Student: The target is threonine dehydratase from Bacillus solimangrovi: MEYSLNCKNSALPCQVIVDEDNGRFMLRNADTSGEYFNSLEQMVLWIQENWHNEDFHDPAEFQQMCKALKGAVHL

The starting antibody Fv, numbered sequentially along each chain (H: and L:), is: VH: QVQLVQSGAELKKPGSSVKVSCKASGYDIALYFNNWVKQAPGQGLEWIGRIFGLYDSIHYNQDFKDKATLTVDKSTNTAYMELSSLRSEDTAVYYCARSEQGVLADWGQGTLVTVSS VL: DIQMTQSPSTLSASVGDRVTITCKASENIKSRLSWYQQKPGKAPKLLIYGASTLQTGVPSRFSGSGSGTDFTLTISSLQPDDFATYYCGQDKNRPYTFGQGTKVEVK

Predicted structure:
């Protein structure tokens, strides 16, 4: 699954890529810096710590993504 | 229906310890930060720390790092805070609260801890 | 640590009054501010997050404004249910910190 979110103060979107079949969990910030994770759970934690509603033009879209990611976690 | 239910009031002697529980329902505690907040009698709110239930991502207010220990039991969907070496200034209501991105949206009912001789 | 200073400490008001409470941060916290309501013997209740976003289920007479260091909670027409203590809290930096509270009481 992929998400692209329009960030405030940047022309470039934030991106989230979840490829469970290949164990690839990565995101890119609006400044093009990237983060890689060993699991979806680690990605969820990182987003909780580093991304905020105020960073996005559409906070509801951001929250919908967060909910979808948490729903995909296998416990 | 997100709900946090805390353990009952405690009366403790100085030098002892107490473990306060916070049982979550309506969500998986492993996927959120659980926070603890102190409110001394007649006082405001003081953040103690938070724990992400699935990992050892624990952050303490420096003022509490030698006082409080935060844990989570995922099998019972319950967060815990242990307060050690209790003193009279530890007398307070202690709240657990669930956060997303630092916003404390859901709170337990509070647990009164009274420390007296 | 970021200090949060609320004013006034106590506010006497009547039903129907417009109530304004201010919160000042010791440094720029962008919009990382929430407002909480607390009644005696009860847990705090989130009213507003992100300085101005109303929490689901909170009456529209509550509104928040501000960014940077200066923030305001407004109750457009005070209701009997609104007599309580209000706290601002920041989540820009850990430790999270709160204002010392504003008690809104019956005039």
């Amino acid at each position: 699954m992929e998400y692209s979110l329009n960030c405030k103060n940047s022309a470039l979107p934030c991106q989230v890529i979840v490829d469970e079949d290949n164990g690839r969990f990565m995101l890119r910030n609006a400044d093009t810096s990237g983060e890689y994770f060993n699991s979806l759970e680690q990605m969820v934690l990182w987003i909780q710590e580093n991304w905020h509603n105020e960073d996005f033009h559409d906070p509801a879209e951001f929250q919908q993504m967060c909910k979808a990611l948490k729903g995909a976690v296998h416990l | 229906q997100v709900q946090l239910v805390q353990s009952g009031a405690e009366l403790k002697k100085p030098g002892s310890s107490v473990k306060v529980s916070c049982k979550a329902s309506g969500y998986d505690i492993a996927l959120y930060f659980n926070n603890w907040v102190k409110q001394a009698p007649g006082q405001g709110l003081e953040w103690i720390g938070r724990i992400f239930g699935l990992y050892d991502s624990i952050h303490y207010n420096q003022d509490f790092k030698d006082k409080a220990t935060l844990t989570v039991d995922k099998s019972t969907n319950t967060a815990y805070m242990e307060l050690s070496s209790l003193r009279s200034e530890d007398t307070a209501v202690y709240y657990c609260a669930r956060s997303e991105q630092g916003v404390l949206a859901d709170w337990g009912q509070g647990t009164l801890v009274t420390v007296s001789s | 640590d970021i200090q949060m200073t609320q004013s006034p400490s106590t506010l006497s008001a009547s039903v129907g009054d417009r109530v304004t409470i201010t919160c000042k941060a010791s440094e720029n916290i962008k919009s990382r501010l929430s407002w909480y309501q607390q009644k005696p013997g009860k847990a705090p209740k989130l009213l507003i997050y992100g300085a101005s976003t109303l929490q689901t289920g909170v009456p529209s007479r509550f509104s928040g404004s501000g960014s940077g260091t200066d923030f305001t909670l407004t109750i457009s027409s005070l209701q009997p249910d609104d007599f309580a203590t209000y706290y601002c809290g920041q989540d820009k930096n850990r430790p999270y910190t709160f204002g010392q509270g504003t008690k809104v009481e019956v005039k």

All structures and binding outcomes here are computed predictions, not measurements.

Does the variant with H:tyrosine 32 to aspartate and H:histidine 59 to tyrosine still hold onto the target as well as before?

Tutor: Yes, about as well in the prediction, so the starting design remains the baseline. H:Tyr32 rests against target Lys70, whereas aspartate forms a salt bridge with it and a hydrogen bond to target Gln48. Position H:59 offers little contact either way. H:Ser57 and H:Glu100 lose hydrogen bonds, possibly cancelling the gains.

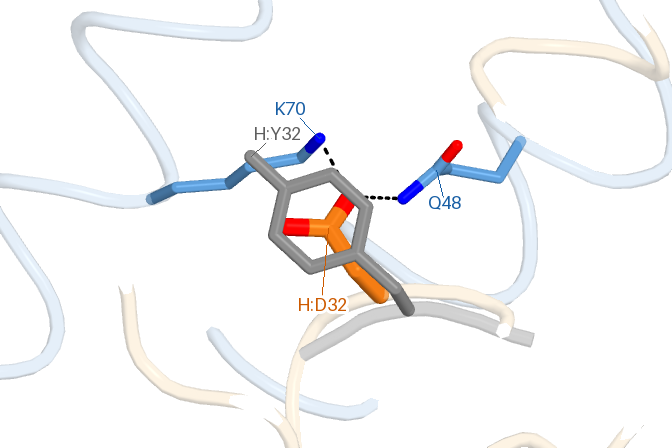
H:tyrosine 32 to aspartate beside target Gln48 and Lys70, with the old side chain gray, the new orange and target residues blue. Dashes in these pictures mark polar contacts in a single prediction; the text counts only contacts that most of the models share.

Student: If I introduce H:leucine 54 to glycine and H:glutamate 100 to aspartate, does binding go down?

Tutor: No, predicted binding holds about steady, and the baseline stays. Glycine gives up leucine's packing against target Glu41 and Leu75, which therefore seems dispensable. The shorter acid at H:100 loses a hydrogen bond to target Gln48 but still pairs with Lys70.

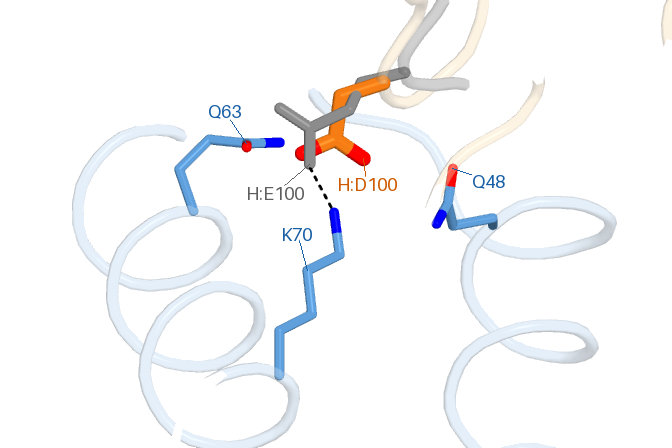
H:glutamate 100 to aspartate, with target Gln48, Gln63 and Lys70.

Student: Is H:phenylalanine 33 to isoleucine with H:phenylalanine 52 to methionine affinity-enhancing, affinity-reducing or affinity-neutral?

Tutor: Strongly affinity-reducing, as modelled. Both baseline rings lie against target Leu45, and H:Phe33 also meets target Gln48 and Glu49. The variant cannot be placed reliably. Both replacements are hydrophobic, so ring shape may matter at one or both positions.

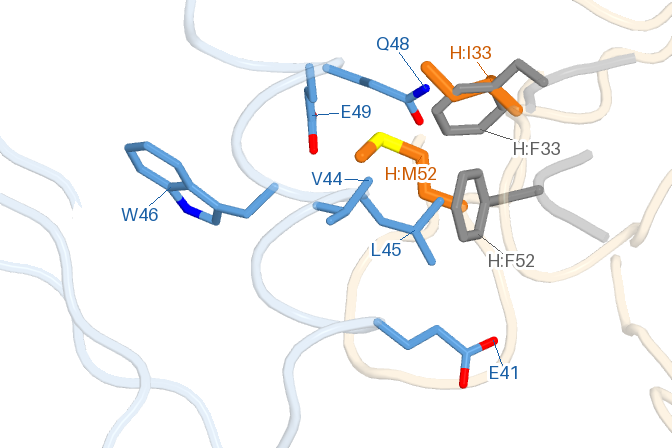
H:phenylalanine 33 to isoleucine and H:phenylalanine 52 to methionine, with target Leu45, Gln48 and Glu49.

Student: With H:tyrosine 55 to asparagine and L:arginine 32 to aspartate, does it hold on as well?

Tutor: No, it is predicted to hold far less well, and its position becomes uncertain. H:Tyr55 hydrogen-bonds to target Ser39 and covers Glu41, Gln42 and Leu45, while L:Arg32 meets target His52 and Glu54. An aspartate facing that glutamate could be repelled, though either edit may be responsible.

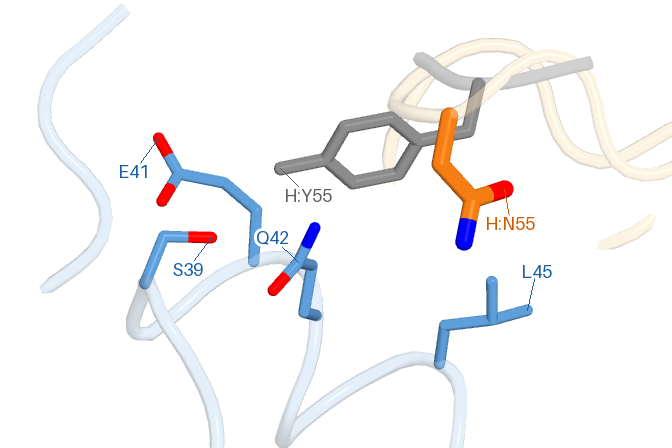
H:tyrosine 55 to asparagine, overlaid on the baseline pose, with target Ser39, Glu41, Gln42 and Leu45.

Student: Does binding go down with H:leucine 31 to aspartate and L:serine 31 to lysine?

Tutor: Yes, predicted binding drops sharply, with no dependable arrangement of the complex. H:Leu31 nestles against target Lys70 and Val73, and aspartate would suit the nonpolar valine poorly. L:Ser31 only grazes target Glu54, but its replacement could also contribute.

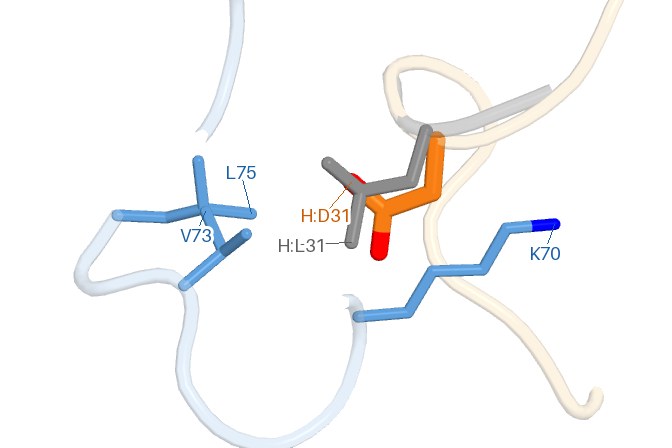
H:leucine 31 to aspartate, overlaid on the baseline pose, with target Lys70, Val73 and Leu75.

Student: How would you categorise H:leucine 31 to methionine with H:tyrosine 32 to arginine?

Tutor: Strongly affinity-reducing in the prediction. Both original residues lean on target Lys70, and arginine would bring a like charge beside it. That is only an inference, since the variant's placement is unreliable and methionine also changes the shape offered to target Val73.

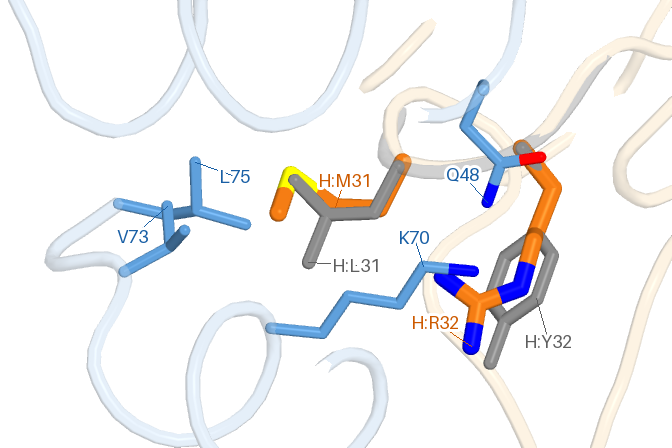
H:leucine 31 to methionine and H:tyrosine 32 to arginine, overlaid on the baseline pose, with target Lys70 and Val73.

Student: Does the variant with H:tyrosine 55 to glutamate and H:leucine 104 to isoleucine hold on as well?

Tutor: Yes, and far better, by prediction, so it becomes the baseline. Glutamate keeps tyrosine's packing against target Glu41 and Leu45 but loses Ser39 and Gln42. Neither residue at H:104 makes lasting target contact. H:Gln101 gains packing against target Gln48, yet the contacts do not readily explain so large an improvement.

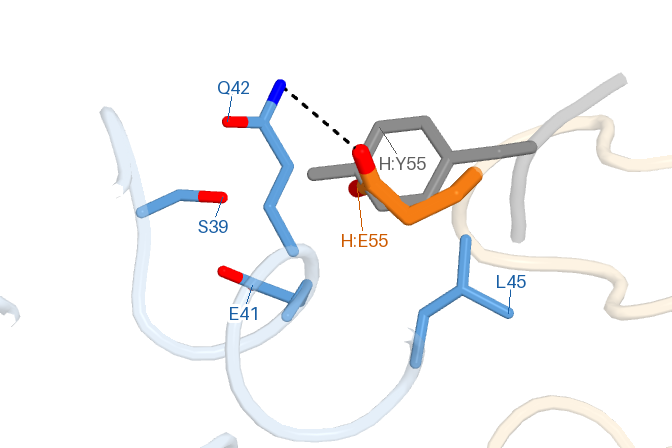
H:tyrosine 55 to glutamate, with target Ser39, Glu41, Gln42 and Leu45.

Student: If I introduce H:aspartate 28 to leucine and H:phenylalanine 52 to leucine, does binding go down?

Tutor: Yes, computed binding falls steeply, and no trustworthy pose emerges. Leucine's side chain cannot reproduce the baseline hydrogen bond from H:Asp28 to target His74. At H:52, it may also cover target Leu45 less well than a flat ring does.

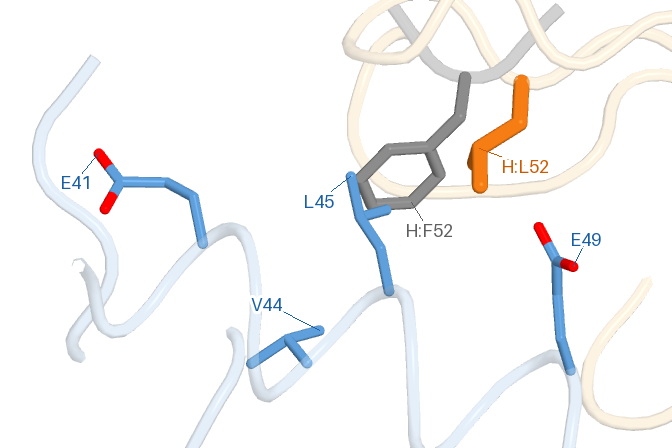
H:phenylalanine 52 to leucine, with target Glu41, Val44, Leu45 and Glu49.

Student: Categorise H:serine 57 to glutamine with L:glycine 50 to glutamate.

Tutor: Predicted to be strongly affinity-reducing. Glutamine touches target Leu45 as serine does, and L:Glu50 adds a hydrogen bond and packing with target Asn53, where glycine has no stable contact. H:Gln101 loses its packing against target Gln48, but the size of the drop remains unexplained.

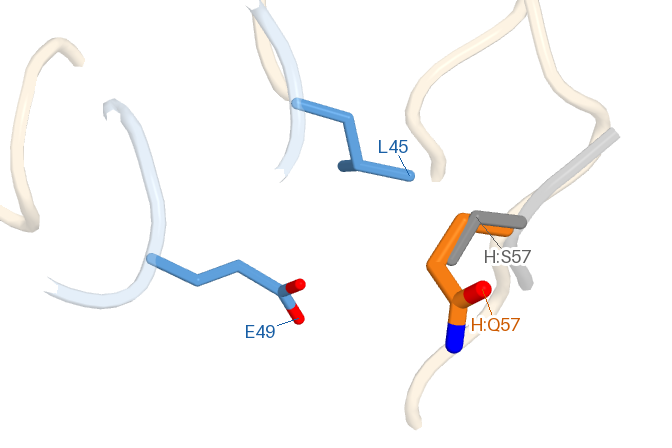
H:serine 57 to glutamine, with target Leu45 and Glu49.

Student: With H:aspartate 28 to threonine and H:glutamine 101 to asparagine, is the hold as good?

Tutor: Yes, the predicted hold is better, and both edits enter the baseline. H:Gln101 hydrogen-bonds to target Gln48 and Gln63. The shorter asparagine instead reaches the backbone of target Ile47 and Trp51, keeping its own backbone bond to Gln48 and its packing against Phe62. Backbone groups move little, so they may anchor it well. However, H:28 also trades a bond to target His74 for packing against Leu75, so neither edit earns sole credit.

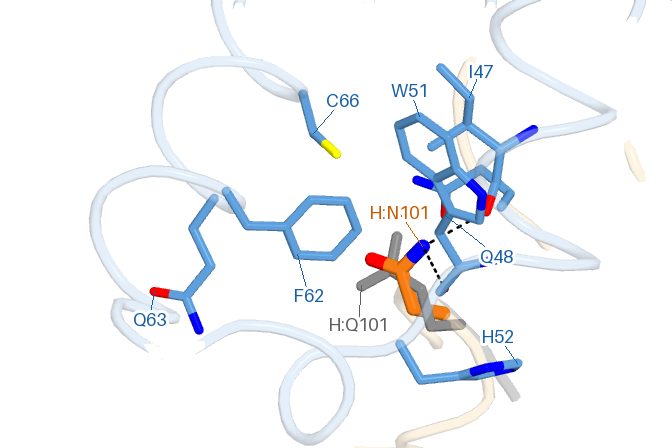
H:glutamine 101 to asparagine, with target Ile47, Gln48, Trp51, Phe62 and Gln63.

Student: Does binding go down with L:aspartate 91 to serine and L:proline 95 to threonine?

Tutor: No, modelled binding goes up, making this the baseline. Neither position steadily contacts the target before or after. New salt bridges nevertheless join L:Arg32 to target Asp55 and L:Arg94 to target Glu49. Removing a nearby acid or relaxing the loop may free those arginines to engage.

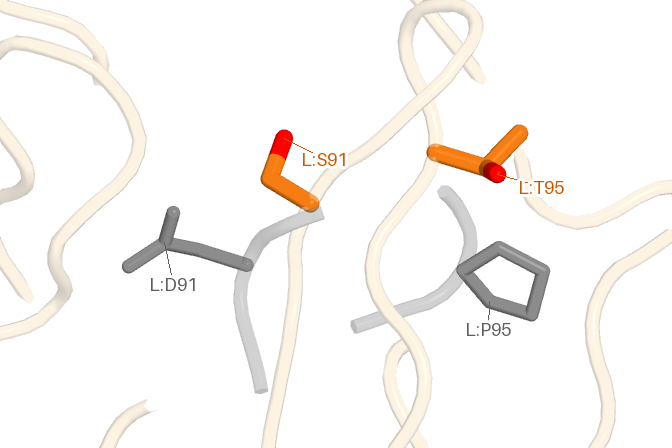
L:aspartate 91 to serine and L:proline 95 to threonine, with no target residue near enough to draw.

Student: Which category fits H:leucine 54 to arginine with H:asparagine 101 to glutamine?

Tutor: Strongly affinity-reducing, as computed. Glutamine recovers its earlier partners but forfeits the bonds to the target backbone. Arginine loses leucine's packing against target Glu41 and Val73, H:Glu55 loses its packing too, and H:Asp56 comes close to the like charge of target Glu41. Both sites plausibly contribute.

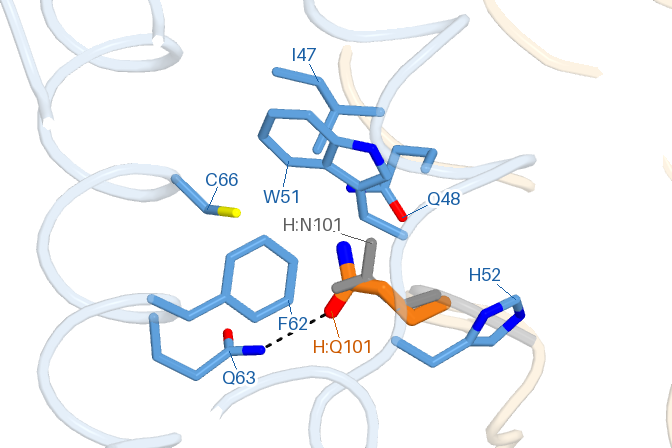
H:asparagine 101 to glutamine, with target Ile47, Gln48, Trp51 and Gln63.

Student: Does it hold on as well with H:serine 57 to arginine and L:glycine 50 to leucine?

Tutor: No, the expected hold is far weaker. Arginine keeps contact with target Leu45 and adds a salt bridge to Glu49. Leucine meets target Asn53 and Glu54, where glycine only skims the latter. Meanwhile, H:Asn101 loses its bond to target Ile47, and L:Tyr49 leaves target Asn53. The added bulk may displace more useful contacts.

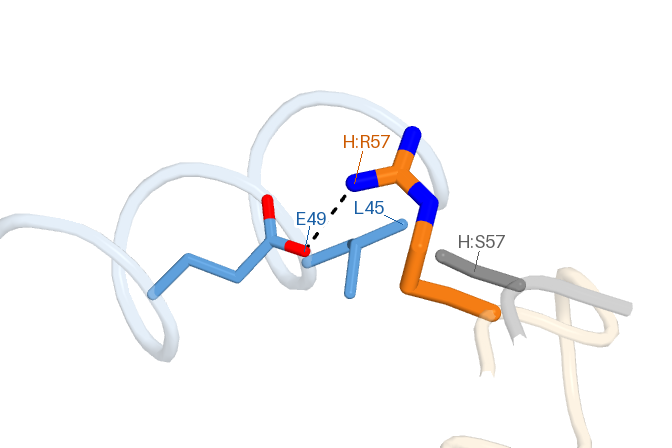
H:serine 57 to arginine, with target Leu45 and Glu49.

Student: If I introduce H:phenylalanine 52 to aspartate and L:tyrosine 49 to valine, does binding drop?

Tutor: Yes, heavily, in the prediction. Aspartate hardly reaches target Leu45, valine loses tyrosine's contact with target Asn53, and H:Glu55 slips off target Glu41 and Leu45. Losing aromatic surface at either site could account for it.

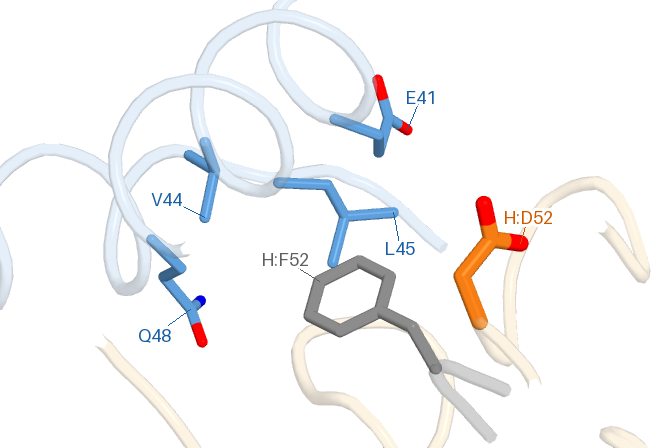
H:phenylalanine 52 to aspartate, with target Glu41, Val44, Leu45 and Gln48.

Student: Categorise L:serine 31 to lysine with L:arginine 32 to lysine.

Tutor: Strongly affinity-reducing by prediction, with the binding geometry unresolved. L:Arg32 lies against target His52 and pairs with Glu54 and Asp55, which lysine may fail to match without arginine's broad, flat tip. But L:Ser31, marginally touching target Glu54, also becomes lysine in an earlier variant that cannot be placed, so either edit is suspect.

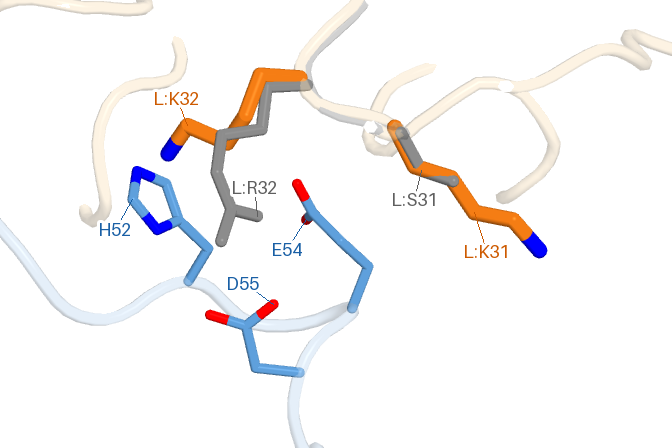
L:serine 31 to lysine and L:arginine 32 to lysine, overlaid on the baseline pose, with target His52, Glu54 and Asp55.

Student: With H:phenylalanine 52 to tyrosine and L:serine 31 to asparagine, does it still hold as well?

Tutor: No, it is modelled to hold less well. The ring still covers target Leu45, and L:31 still just brushes target Glu54, but H:Leu54 loses target Val73. The added hydroxyl may fit awkwardly, though the contacts give no clear cause.

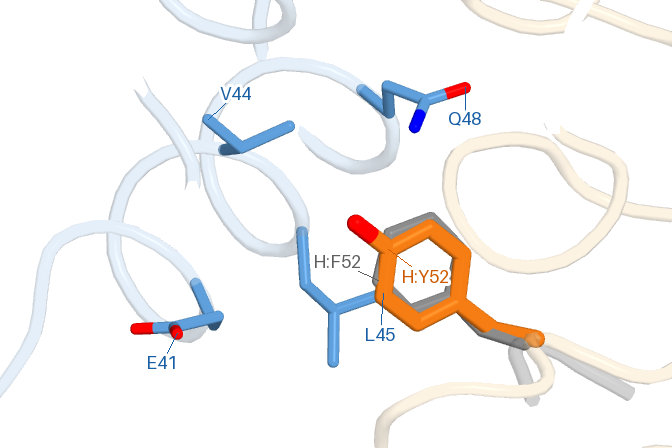
H:phenylalanine 52 to tyrosine, with target Glu41, Val44, Leu45 and Gln48.

Student: Does binding go down with H:phenylalanine 52 to aspartate and H:serine 57 to glycine?

Tutor: Yes, the predicted drop is large. Aspartate retains contact with target Leu45, but a charged group is probably a poor partner for that nonpolar side chain. Glycine loses serine's contact with the same leucine, and H:Glu55 again loses its packing.

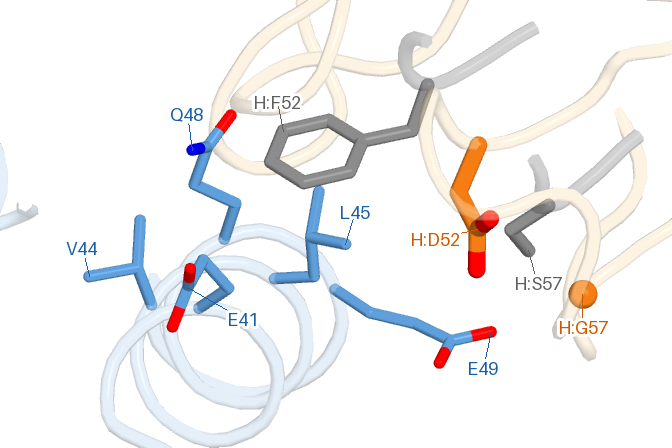
H:phenylalanine 52 to aspartate and H:serine 57 to glycine, with target Glu41, Leu45 and Glu49.

Student: How would you categorise H:phenylalanine 33 to tryptophan with H:leucine 54 to threonine?

Tutor: Strongly affinity-reducing, as modelled. Tryptophan keeps target Leu45 but loses Gln48 and Glu49, while threonine gives up target Glu41 and Val73. Since glycine at H:54 is tolerated in an earlier variant, the larger ring is the likelier cause, although that baseline differs.

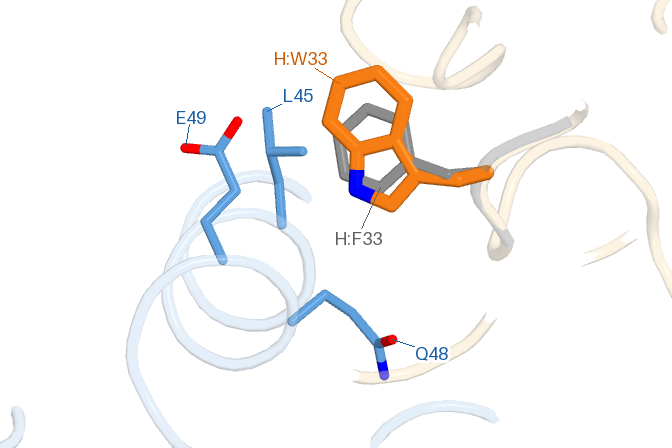
H:phenylalanine 33 to tryptophan, with target Leu45, Gln48 and Glu49.

Student: Which design is best overall?

Tutor: The current baseline, which has a confidently modelled interface and is predicted to bind far better than the start. It carries H:aspartate 28 to threonine, H:tyrosine 55 to glutamate, H:glutamine 101 to asparagine, H:leucine 104 to isoleucine, L:aspartate 91 to serine and L:proline 95 to threonine.

Its sequence is: VH: QVQLVQSGAELKKPGSSVKVSCKASGYTIALYFNNWVKQAPGQGLEWIGRIFGLEDSIHYNQDFKDKATLTVDKSTNTAYMELSSLRSEDTAVYYCARSENGVIADWGQGTLVTVSS VL: DIQMTQSPSTLSASVGDRVTITCKASENIKSRLSWYQQKPGKAPKLLIYGASTLQTGVPSRFSGSGSGTDFTLTISSLQPDDFATYYCGQSKNRTYTFGQGTKVEVK

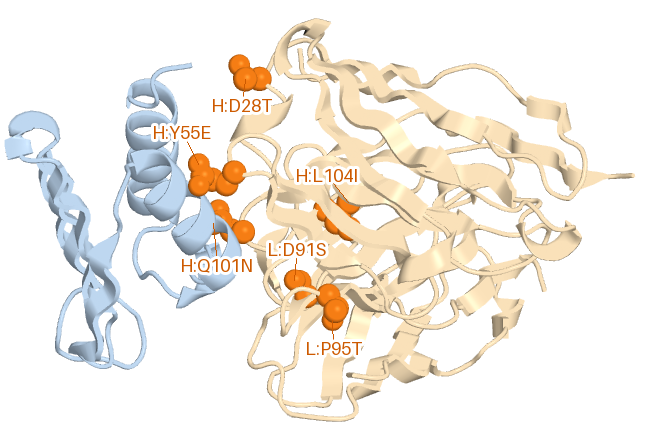
The final complex, with the target pale blue, the binder pale orange and side chains that differ from the start as orange spheres.

Student: What does this target want from a binder?

Tutor: The predictions favor phenylalanines at H:33 and H:52 against target Leu45, flanked by H:Glu55 and a small H:Ser57. They favor a short amide at H:101, bonding to the backbone of target Ile47 and Trp51. Target Lys70 suits packing from H:Leu31 and H:Tyr32 plus an acid at H:100, while H:Leu31 and H:Leu54 cover target Val73. The acidic stretch suits arginines, with L:Arg32 meeting target Glu54 and Asp55, and H:Arg50 and L:Arg94 meeting target Glu49.

Because the edits come in pairs, cautions about single positions are inferences. The predictions argue against replacing either phenylalanine or L:Arg32, putting positive charge at H:32, H:54 or L:31, and enlarging H:57 and L:50 together. They favor preserving the central contacts over simply adding new ones, and they leave room for gains from loop positions that do not touch the target, such as L:91 and L:95.